# A minibinder at the N-terminal strand of an S53 peptidase domain

The binder covered a largely hydrophobic surface of a peptidase S53 domain-containing protein from a Chloroflexota bacterium, comprising the N-terminal strand, neighbouring loops and a helical patch. All structures and effects on binding described here were computed, not measured.

Target sequence: MTFLSSSGDNGATDYTDLPATKLSPTATTSFPADDPWVTSVGGTSMIRNGTTIQEKVWNSNGGGSGGGFSDFFTAPAFQKALPASVQSLLKNRRGVPDVAGDADPLTGMVSYQDGTWILAGGTSASAPLWAGLIAIANQMAGHPLGFINPGLYKLSQSSNYTQDFHDITNGNNSVNYKGVTVPGYSAVPGWDPTTGLGTPNAEKLLPDLIAAMK

Starting 74-residue binder: QRVRDFDPPFVDVPGEPMTARFRVRIDDGDGDVKDARVLIELIDRDGNVIDSRLFAATVRNEVVVIDSDRELDH

Predicted complex (target, then binder):
Amino acid sequence: MTFLSSSGDNGATDYTDLPATKLSPTATTSFPADDPWVTSVGGTSMIRNGTTIQEKVWNSNGGGSGGGFSDFFTAPAFQKALPASVQSLLKNRRGVPDVAGDADPLTGMVSYQDGTWILAGGTSASAPLWAGLIAIANQMAGHPLGFINPGLYKLSQSSNYTQDFHDITNGNNSVNYKGVTVPGYSAVPGWDPTTGLGTPNAEKLLPDLIAAMK
Amino acid sequence: QRVRDFDPPFVDVPGEPMTARFRVRIDDGDGDVKDARVLIELIDRDGNVIDSRLFAATVRNEVVVIDSDRELDH
């Protein structure tokens, strides 16, 4: 089985209590997104500019892509192989998210729920998109891929990375809403703590992921 | 109902190494399910469950989406 979770909707922080009422005043990752055996999915905003689509870190309308570094889990093997510049950020912590998808409600993602139309958004929308992609990959492979993080991160270090992913290099997940101000992280080339490896180019990614998991 | 356990290798945490056990319960009887639950247990090296959390989930084609916004009482 492949386990997916959203990275959270509170940018560089998360709630500290159950039920969720108060955001942490310090940077905090979400559980189960920071579990090393979960593939965590962050959020992007898609901006159409004429015929060009640009992507940046989702951080709008009182929410943003969950991401940062776990205070609980150390860096798993699949993140220890990332470049030295990323290792300096990780500091032997599990980085979140692993990947991303469209999550911005202001970019007009509409879904039908319980007999009404709603404006769907947040990383609750991006995680099911990735689930659909992996379900297709399982059918293409003729067997379940299982734990996909090693394959995803292997591709990120290959010549296929820029074809398989749209790398996100613009935006940040800093929080200035819901009663807190929490400095977040900026998107950078390669893996980053806002959108991970980036968003999928499914036509290239799915065959390459299946091959990488062999 | 079908129950499936997933027991990954231990990972390092501050203090003691541990792993997560994922117990996926599928309450459909028919296979593909939109209404599932995932129990995540944190397990120490001696096999003791030191923490557990239950989430609503969906399961399709061997893919589980854990609904982190729907933690369940257990």

The binder's fifth strand paired with target Thr2 and Leu4, while its first strand ran past target Trp37 and Thr74. Each variant was built on, and compared with, the incumbent, the best design at that point.

## The face and margins of the binder's sheet

Once p.Ile40Pro and p.Asn61Lys were introduced, the predicted interaction weakened. Binder Pro40 still lay against target Phe31 and Pro32, but proline lacks an amide hydrogen and may have disturbed its strand. Binder Asn61 had rested on target Ala135 and hydrogen-bonded to Asn138, whereas lysine only grazed Gln139. Either mutation could have been responsible.

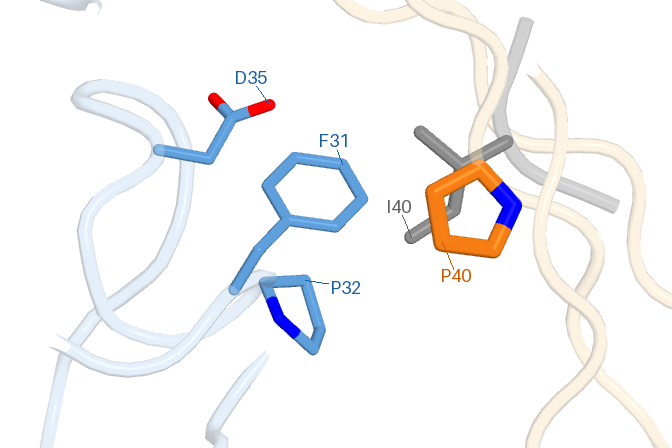
Mutation p.Ile40Pro beside target Phe31, Pro32 and Asp35, with the old side chain gray, the new one orange and the target's residues blue. In every panel, a dashed line is a polar contact in that particular model; a bond that most other predictions lack is treated as absent in the text.

When p.Phe22Trp and p.Glu71Arg were made, binding appeared likely to be poorer. Binder Trp22 kept phenylalanine's contacts with target Trp37 and Val38 and hydrogen-bonded to Asp35, but lost Phe3. Binder Arg71 settled against target Leu18, which glutamate had scarcely reached. Binder Ile66 also left target Phe3, so the new contacts may have come at the cost of central packing.

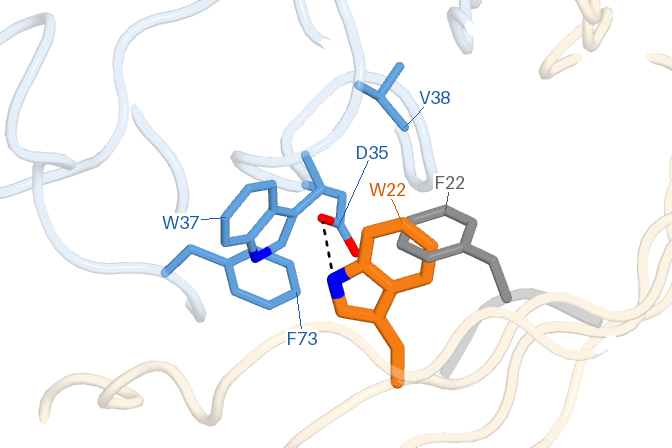
Mutation p.Phe22Trp near target Asp35, Trp37, Val38 and Phe73, with the old binder laid onto the new pose.

## The target's N terminus

Given p.Ile26Lys and p.Glu62Asp, the model expected essentially unaltered binding. Binder position 26 lost only a marginal contact with target Met1. Binder Asp62, like glutamate, lay against target Met1 and Pro144 and paired with the Thr2 backbone, suggesting that the shorter acid sufficed.

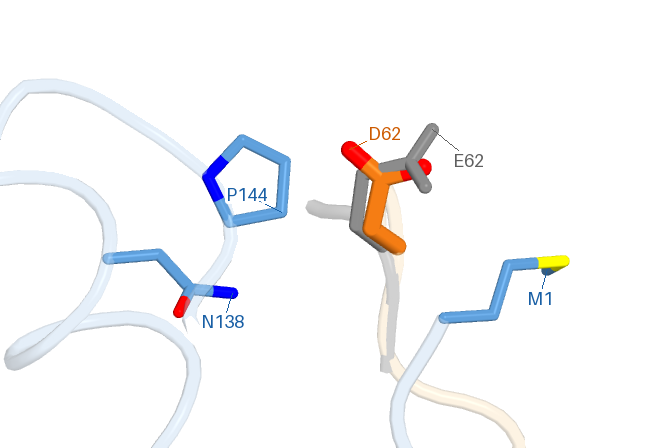
Mutation p.Glu62Asp among target Met1, Asn138 and Pro144.

Once p.Asp12Thr and p.Glu62Gly were introduced, the computed interaction weakened greatly, and the binder could not be placed reliably. Binder Asp12 had formed backbone hydrogen bonds with target Thr74, as Glu62 had with Thr2. Flexible glycine may have loosened the latter anchor, but both anchors changed together.

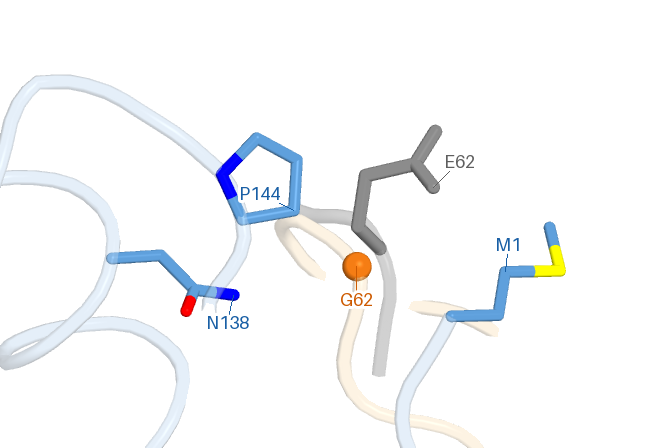
Mutation p.Glu62Gly near target Met1, Asn138 and Pro144, with the variant laid onto the earlier pose.

With p.Arg4Glu and p.Glu62Val, binding was likely to be far poorer, and the binding mode was again uncertain. Binder Arg4 and Glu62 had both touched target Met1. This variant and the previous one each removed the acid at position 62, hinting that it mattered, although neither isolated it.

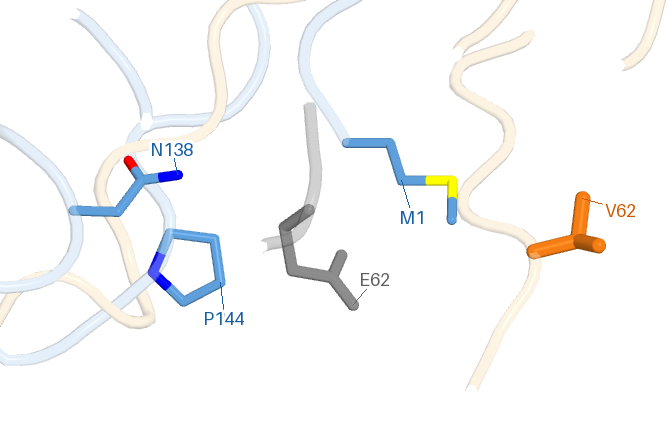
Mutation p.Glu62Val near target Met1, Asn138 and Pro144, with the variant laid onto the earlier pose.

## The loops around target Asp14 and Phe72

Given p.Ala20Leu and p.Ser68Lys, the model expected improved binding, and this variant became the incumbent. Both original side chains had been at the fringe of contact. Binder Leu20 now reached the aromatic rings of target Trp37 and Phe73, while binder Lys68 lay along target Gly8 and Pro32 and formed a salt bridge with Asp14. Hydrophobic burial and charge pairing may both have contributed.

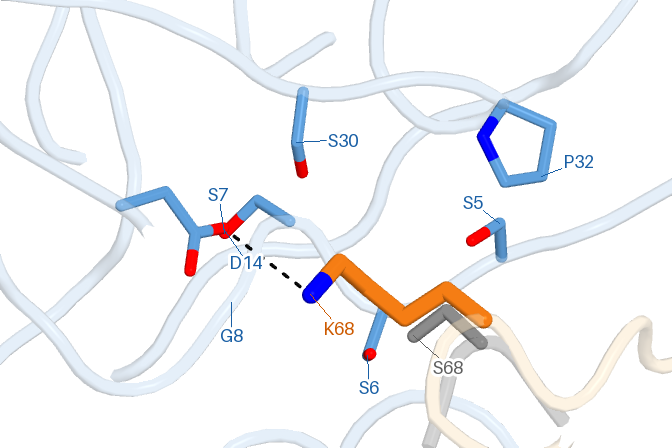
Mutation p.Ser68Lys among target Ser5 to Gly8, Asp14, Ser30 and Pro32.

Once p.Lys68Leu was introduced alone, the predicted interaction weakened sharply. The salt bridge to target Asp14 vanished and the binder adopted another pose, with Leu68 paired to the target Thr2 backbone and lodged against Leu4, Ala131 and Ile134. Binder Val63 had occupied that hydrophobic patch, which suggested that lysine helped to hold the strand in register.

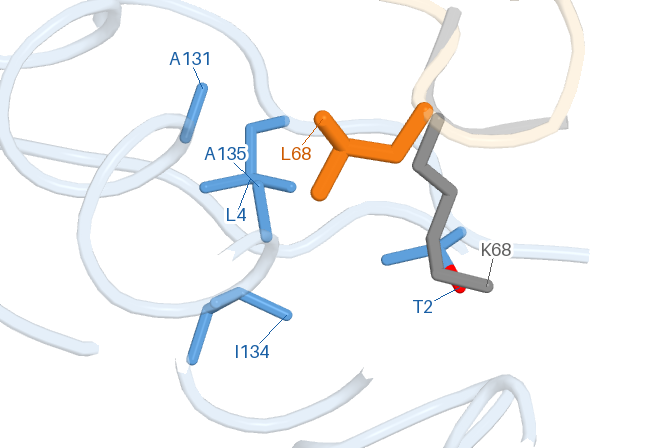
Mutation p.Lys68Leu against target Thr2, Leu4, Ala131, Ile134 and Ala135, with the old binder laid onto the new pose.

When p.Pro14Leu and p.Ile66Met were made, binding was likely to be comparable. Binder Leu14 paired with the backbone of target Phe72, which proline had only brushed. Binder Met66 retained isoleucine's contacts with target Phe3, Leu4 and Pro32, adding Val38 and a backbone hydrogen bond to Ser6. These additions brought no clear predicted gain, and neither mutation was kept.

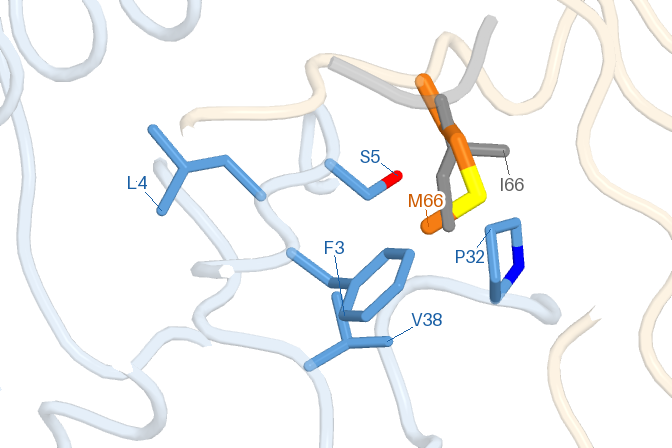
Mutation p.Ile66Met among target Phe3, Leu4, Ser5, Pro32 and Val38.

Given p.Leu42Val, the model expected much the same binding. Binder Leu42 had touched target Phe72, and the shorter valine made no consistent contact. That interaction therefore seemed dispensable, though leucine stayed in the incumbent.

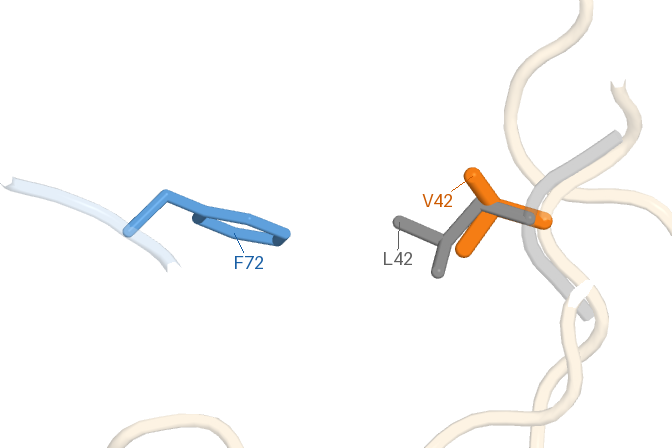
Mutation p.Leu42Val near target Phe72.

Once p.Pro14Asn was introduced, the predicted interaction strengthened, yielding a new incumbent. Binder Pro14 had skimmed target Phe72 and Thr74, and asparagine had no stable contact at all. The effect was probably indirect, as binder Phe6 and Pro9 gained contacts with target Trp37, and binder Phe10 with target Phe72. The first strand may have reseated, but proline removal alone was an incomplete explanation, since the Leu14 variant had shown no gain.

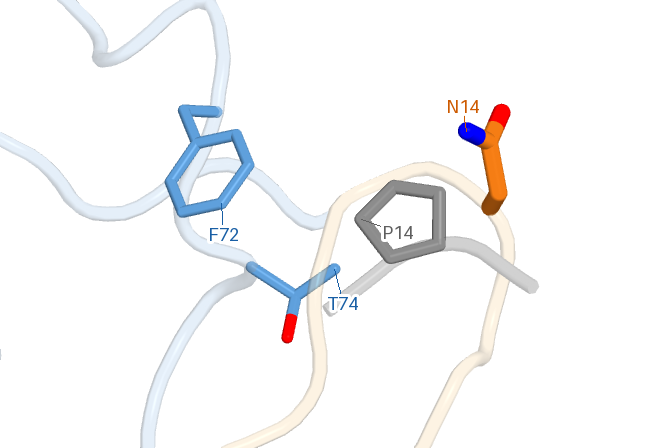
Mutation p.Pro14Asn near target Phe72 and Thr74.

## Target Phe3 and the flanks of the paired strands

With p.Pro8Phe and p.Glu62Asp, binding was likely to be better, and both were carried forward. Binder Pro8 had touched only target Trp37, whereas the larger phenylalanine spanned Trp37 and Phe3. Binder Asp62 preserved its contacts with target Thr2 and Pro144 and added packing and a hydrogen bond at Met1. Its earlier appearance in a neutral variant pointed towards the aromatic ring as the source of the gain, without isolating it.

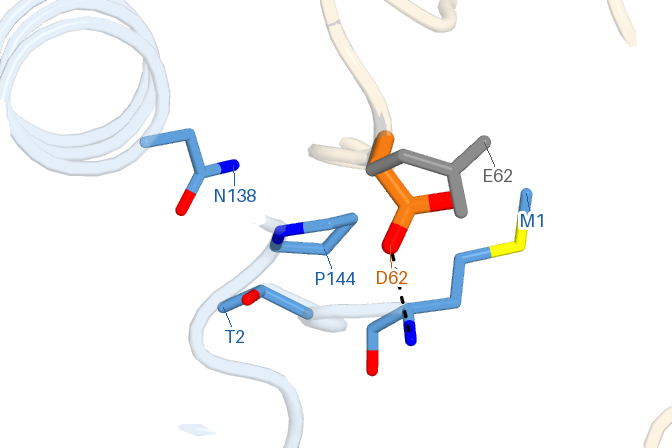
Mutation p.Glu62Asp among target Met1, Thr2, Asn138 and Pro144.

Given p.Val64Ala and p.Lys68Arg, the model expected binding to stay about level, and the incumbent stood. Binder Ala64 maintained valine's packing on target Met1 and Phe3 and its backbone pairing with Thr2 and Leu4. Binder Arg68 reproduced lysine's salt bridge to target Asp14 and hydrogen bond to Ser30, suggesting that either long, basic side chain suited this polar site.

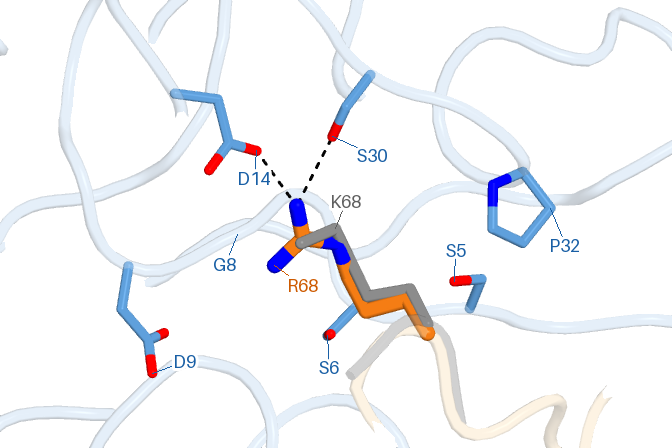
Mutation p.Lys68Arg among target Ser5, Ser6, Gly8, Asp9, Asp14, Ser30 and Pro32.

Once p.Val24Trp and p.Lys68Arg were introduced, the computed interaction weakened. Binder Arg68 again held target Asp14 and Ser30, so suspicion fell on Trp24. It touched target Met1 and Phe3 as valine had, but its bulk may have crowded its neighbours: binder Phe8 lost target Phe3, Arg4 lost Met1, and Asp62 lost its hydrogen bond to Met1.

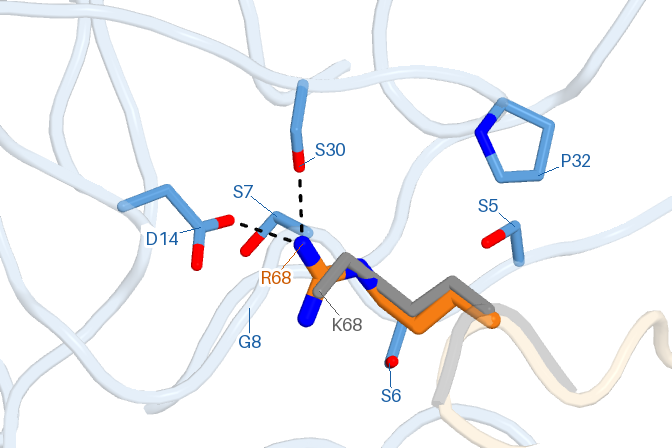
Mutation p.Lys68Arg among target Ser5 to Gly8, Asp14, Ser30 and Pro32.

When p.Met18Ile and p.Lys68Thr were made, binding was likely to be poorer. Binder Ile18 sat more closely on target Phe72 than methionine had. Binder Thr68 hydrogen-bonded to target Ser6 and touched Pro32, but gave up Asp14 and Ser30. The missing salt bridge was a plausible cause, although binder Val11 also lost its backbone pairing with target Thr74.

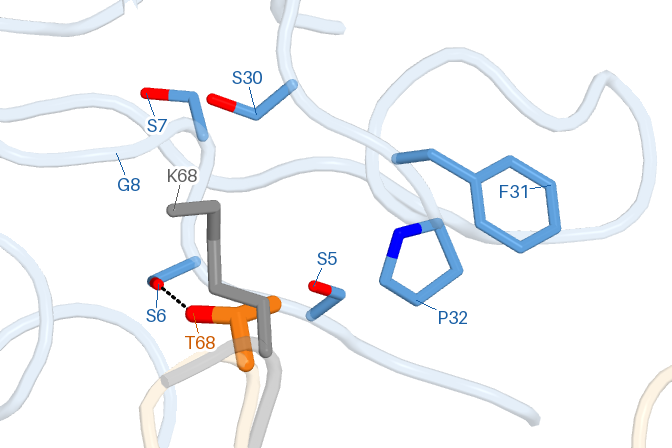
Mutation p.Lys68Thr among target Ser5 to Gly8 and Ser30 to Pro32.

Given p.Phe6Pro and p.Arg60Gln, the model expected diminished binding. Binder Gln60 rested on target Ala135 just as arginine had. Binder Phe6, however, had covered target Met1 and Phe3, and proline hardly reached Phe3. Lost hydrophobic packing or a distorted strand at position 6 seemed the likelier explanation.

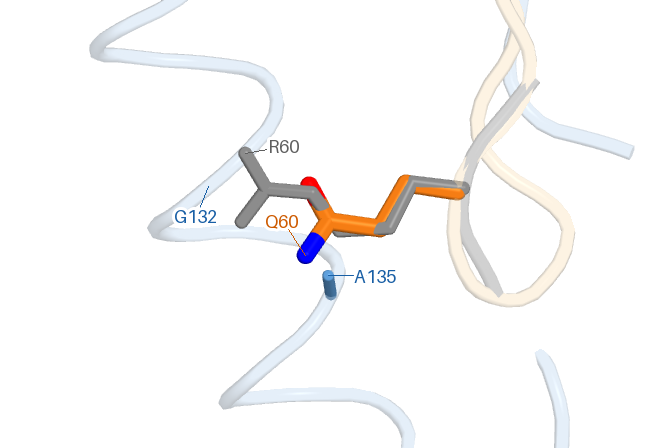
Mutation p.Arg60Gln near target Gly132 and Ala135.

Once p.Val13Arg and p.Val65Ile were introduced, the predicted interaction persisted largely unaltered. Binder Arg13 exchanged valine's packing and backbone pairing with target Phe72 for a hydrogen bond to the Asp71 backbone and contact with Thr74. Binder Ile65 reached target Ala127, Pro128 and Ala131, where valine had made little contact. Gains and losses may have cancelled, and neither mutation was retained.

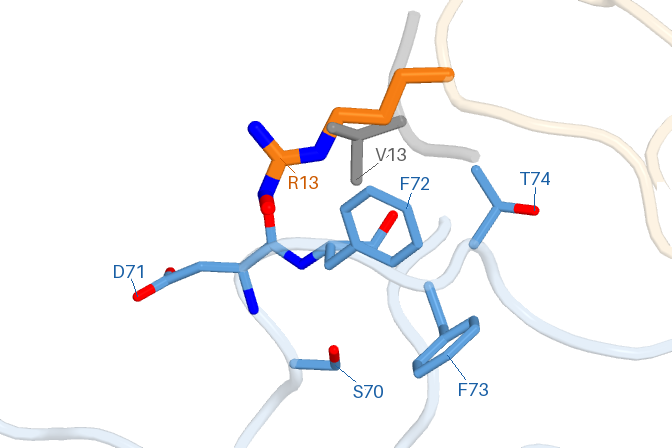
Mutation p.Val13Arg beside target Ser70 to Thr74.

## The interface as a whole

The best design carried p.Pro8Phe, p.Pro14Asn, p.Ala20Leu, p.Glu62Asp and p.Ser68Lys. It was predicted to bind far better than the starting design, through a confidently modelled interface.

Final binder: QRVRDFDFPFVDVNGEPMTLRFRVRIDDGDGDVKDARVLIELIDRDGNVIDSRLFAATVRNDVVVIDKDRELDH

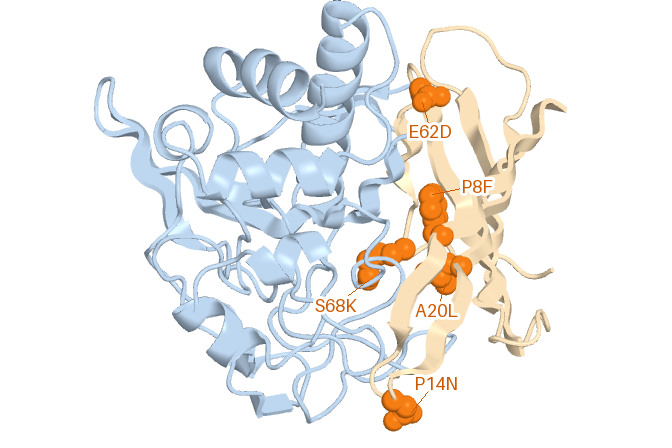
The final complex, with the target pale blue, the binder pale orange and side chains that differ from the start as orange spheres.

The predictions favored a binder that paired its backbone with target Thr2 and Leu4 through positions 62, 64 and 66, and with target Thr74 and Phe72 through positions 11 and 13. Around this framework they favored hydrophobic side chains: phenylalanines at binder positions 6, 8 and 22 over target Phe3, leucine at 20 against target Phe73, and valine at 63 in the patch around target Leu4 and Ile134.

At the margins, the modelled preference was for an acid at binder position 62 beside target Met1, lysine or arginine at 68 to reach target Asp14, and asparagine over proline at 14. Positions 26, 42 and 64 appeared tolerant of the changes tried. The clearest feature to avoid was leucine at 68. On weaker evidence from paired mutations, the predictions also disfavored threonine at 68, glycine or valine at 62, tryptophan at 22 or 24, and proline at strand positions 6 or 40.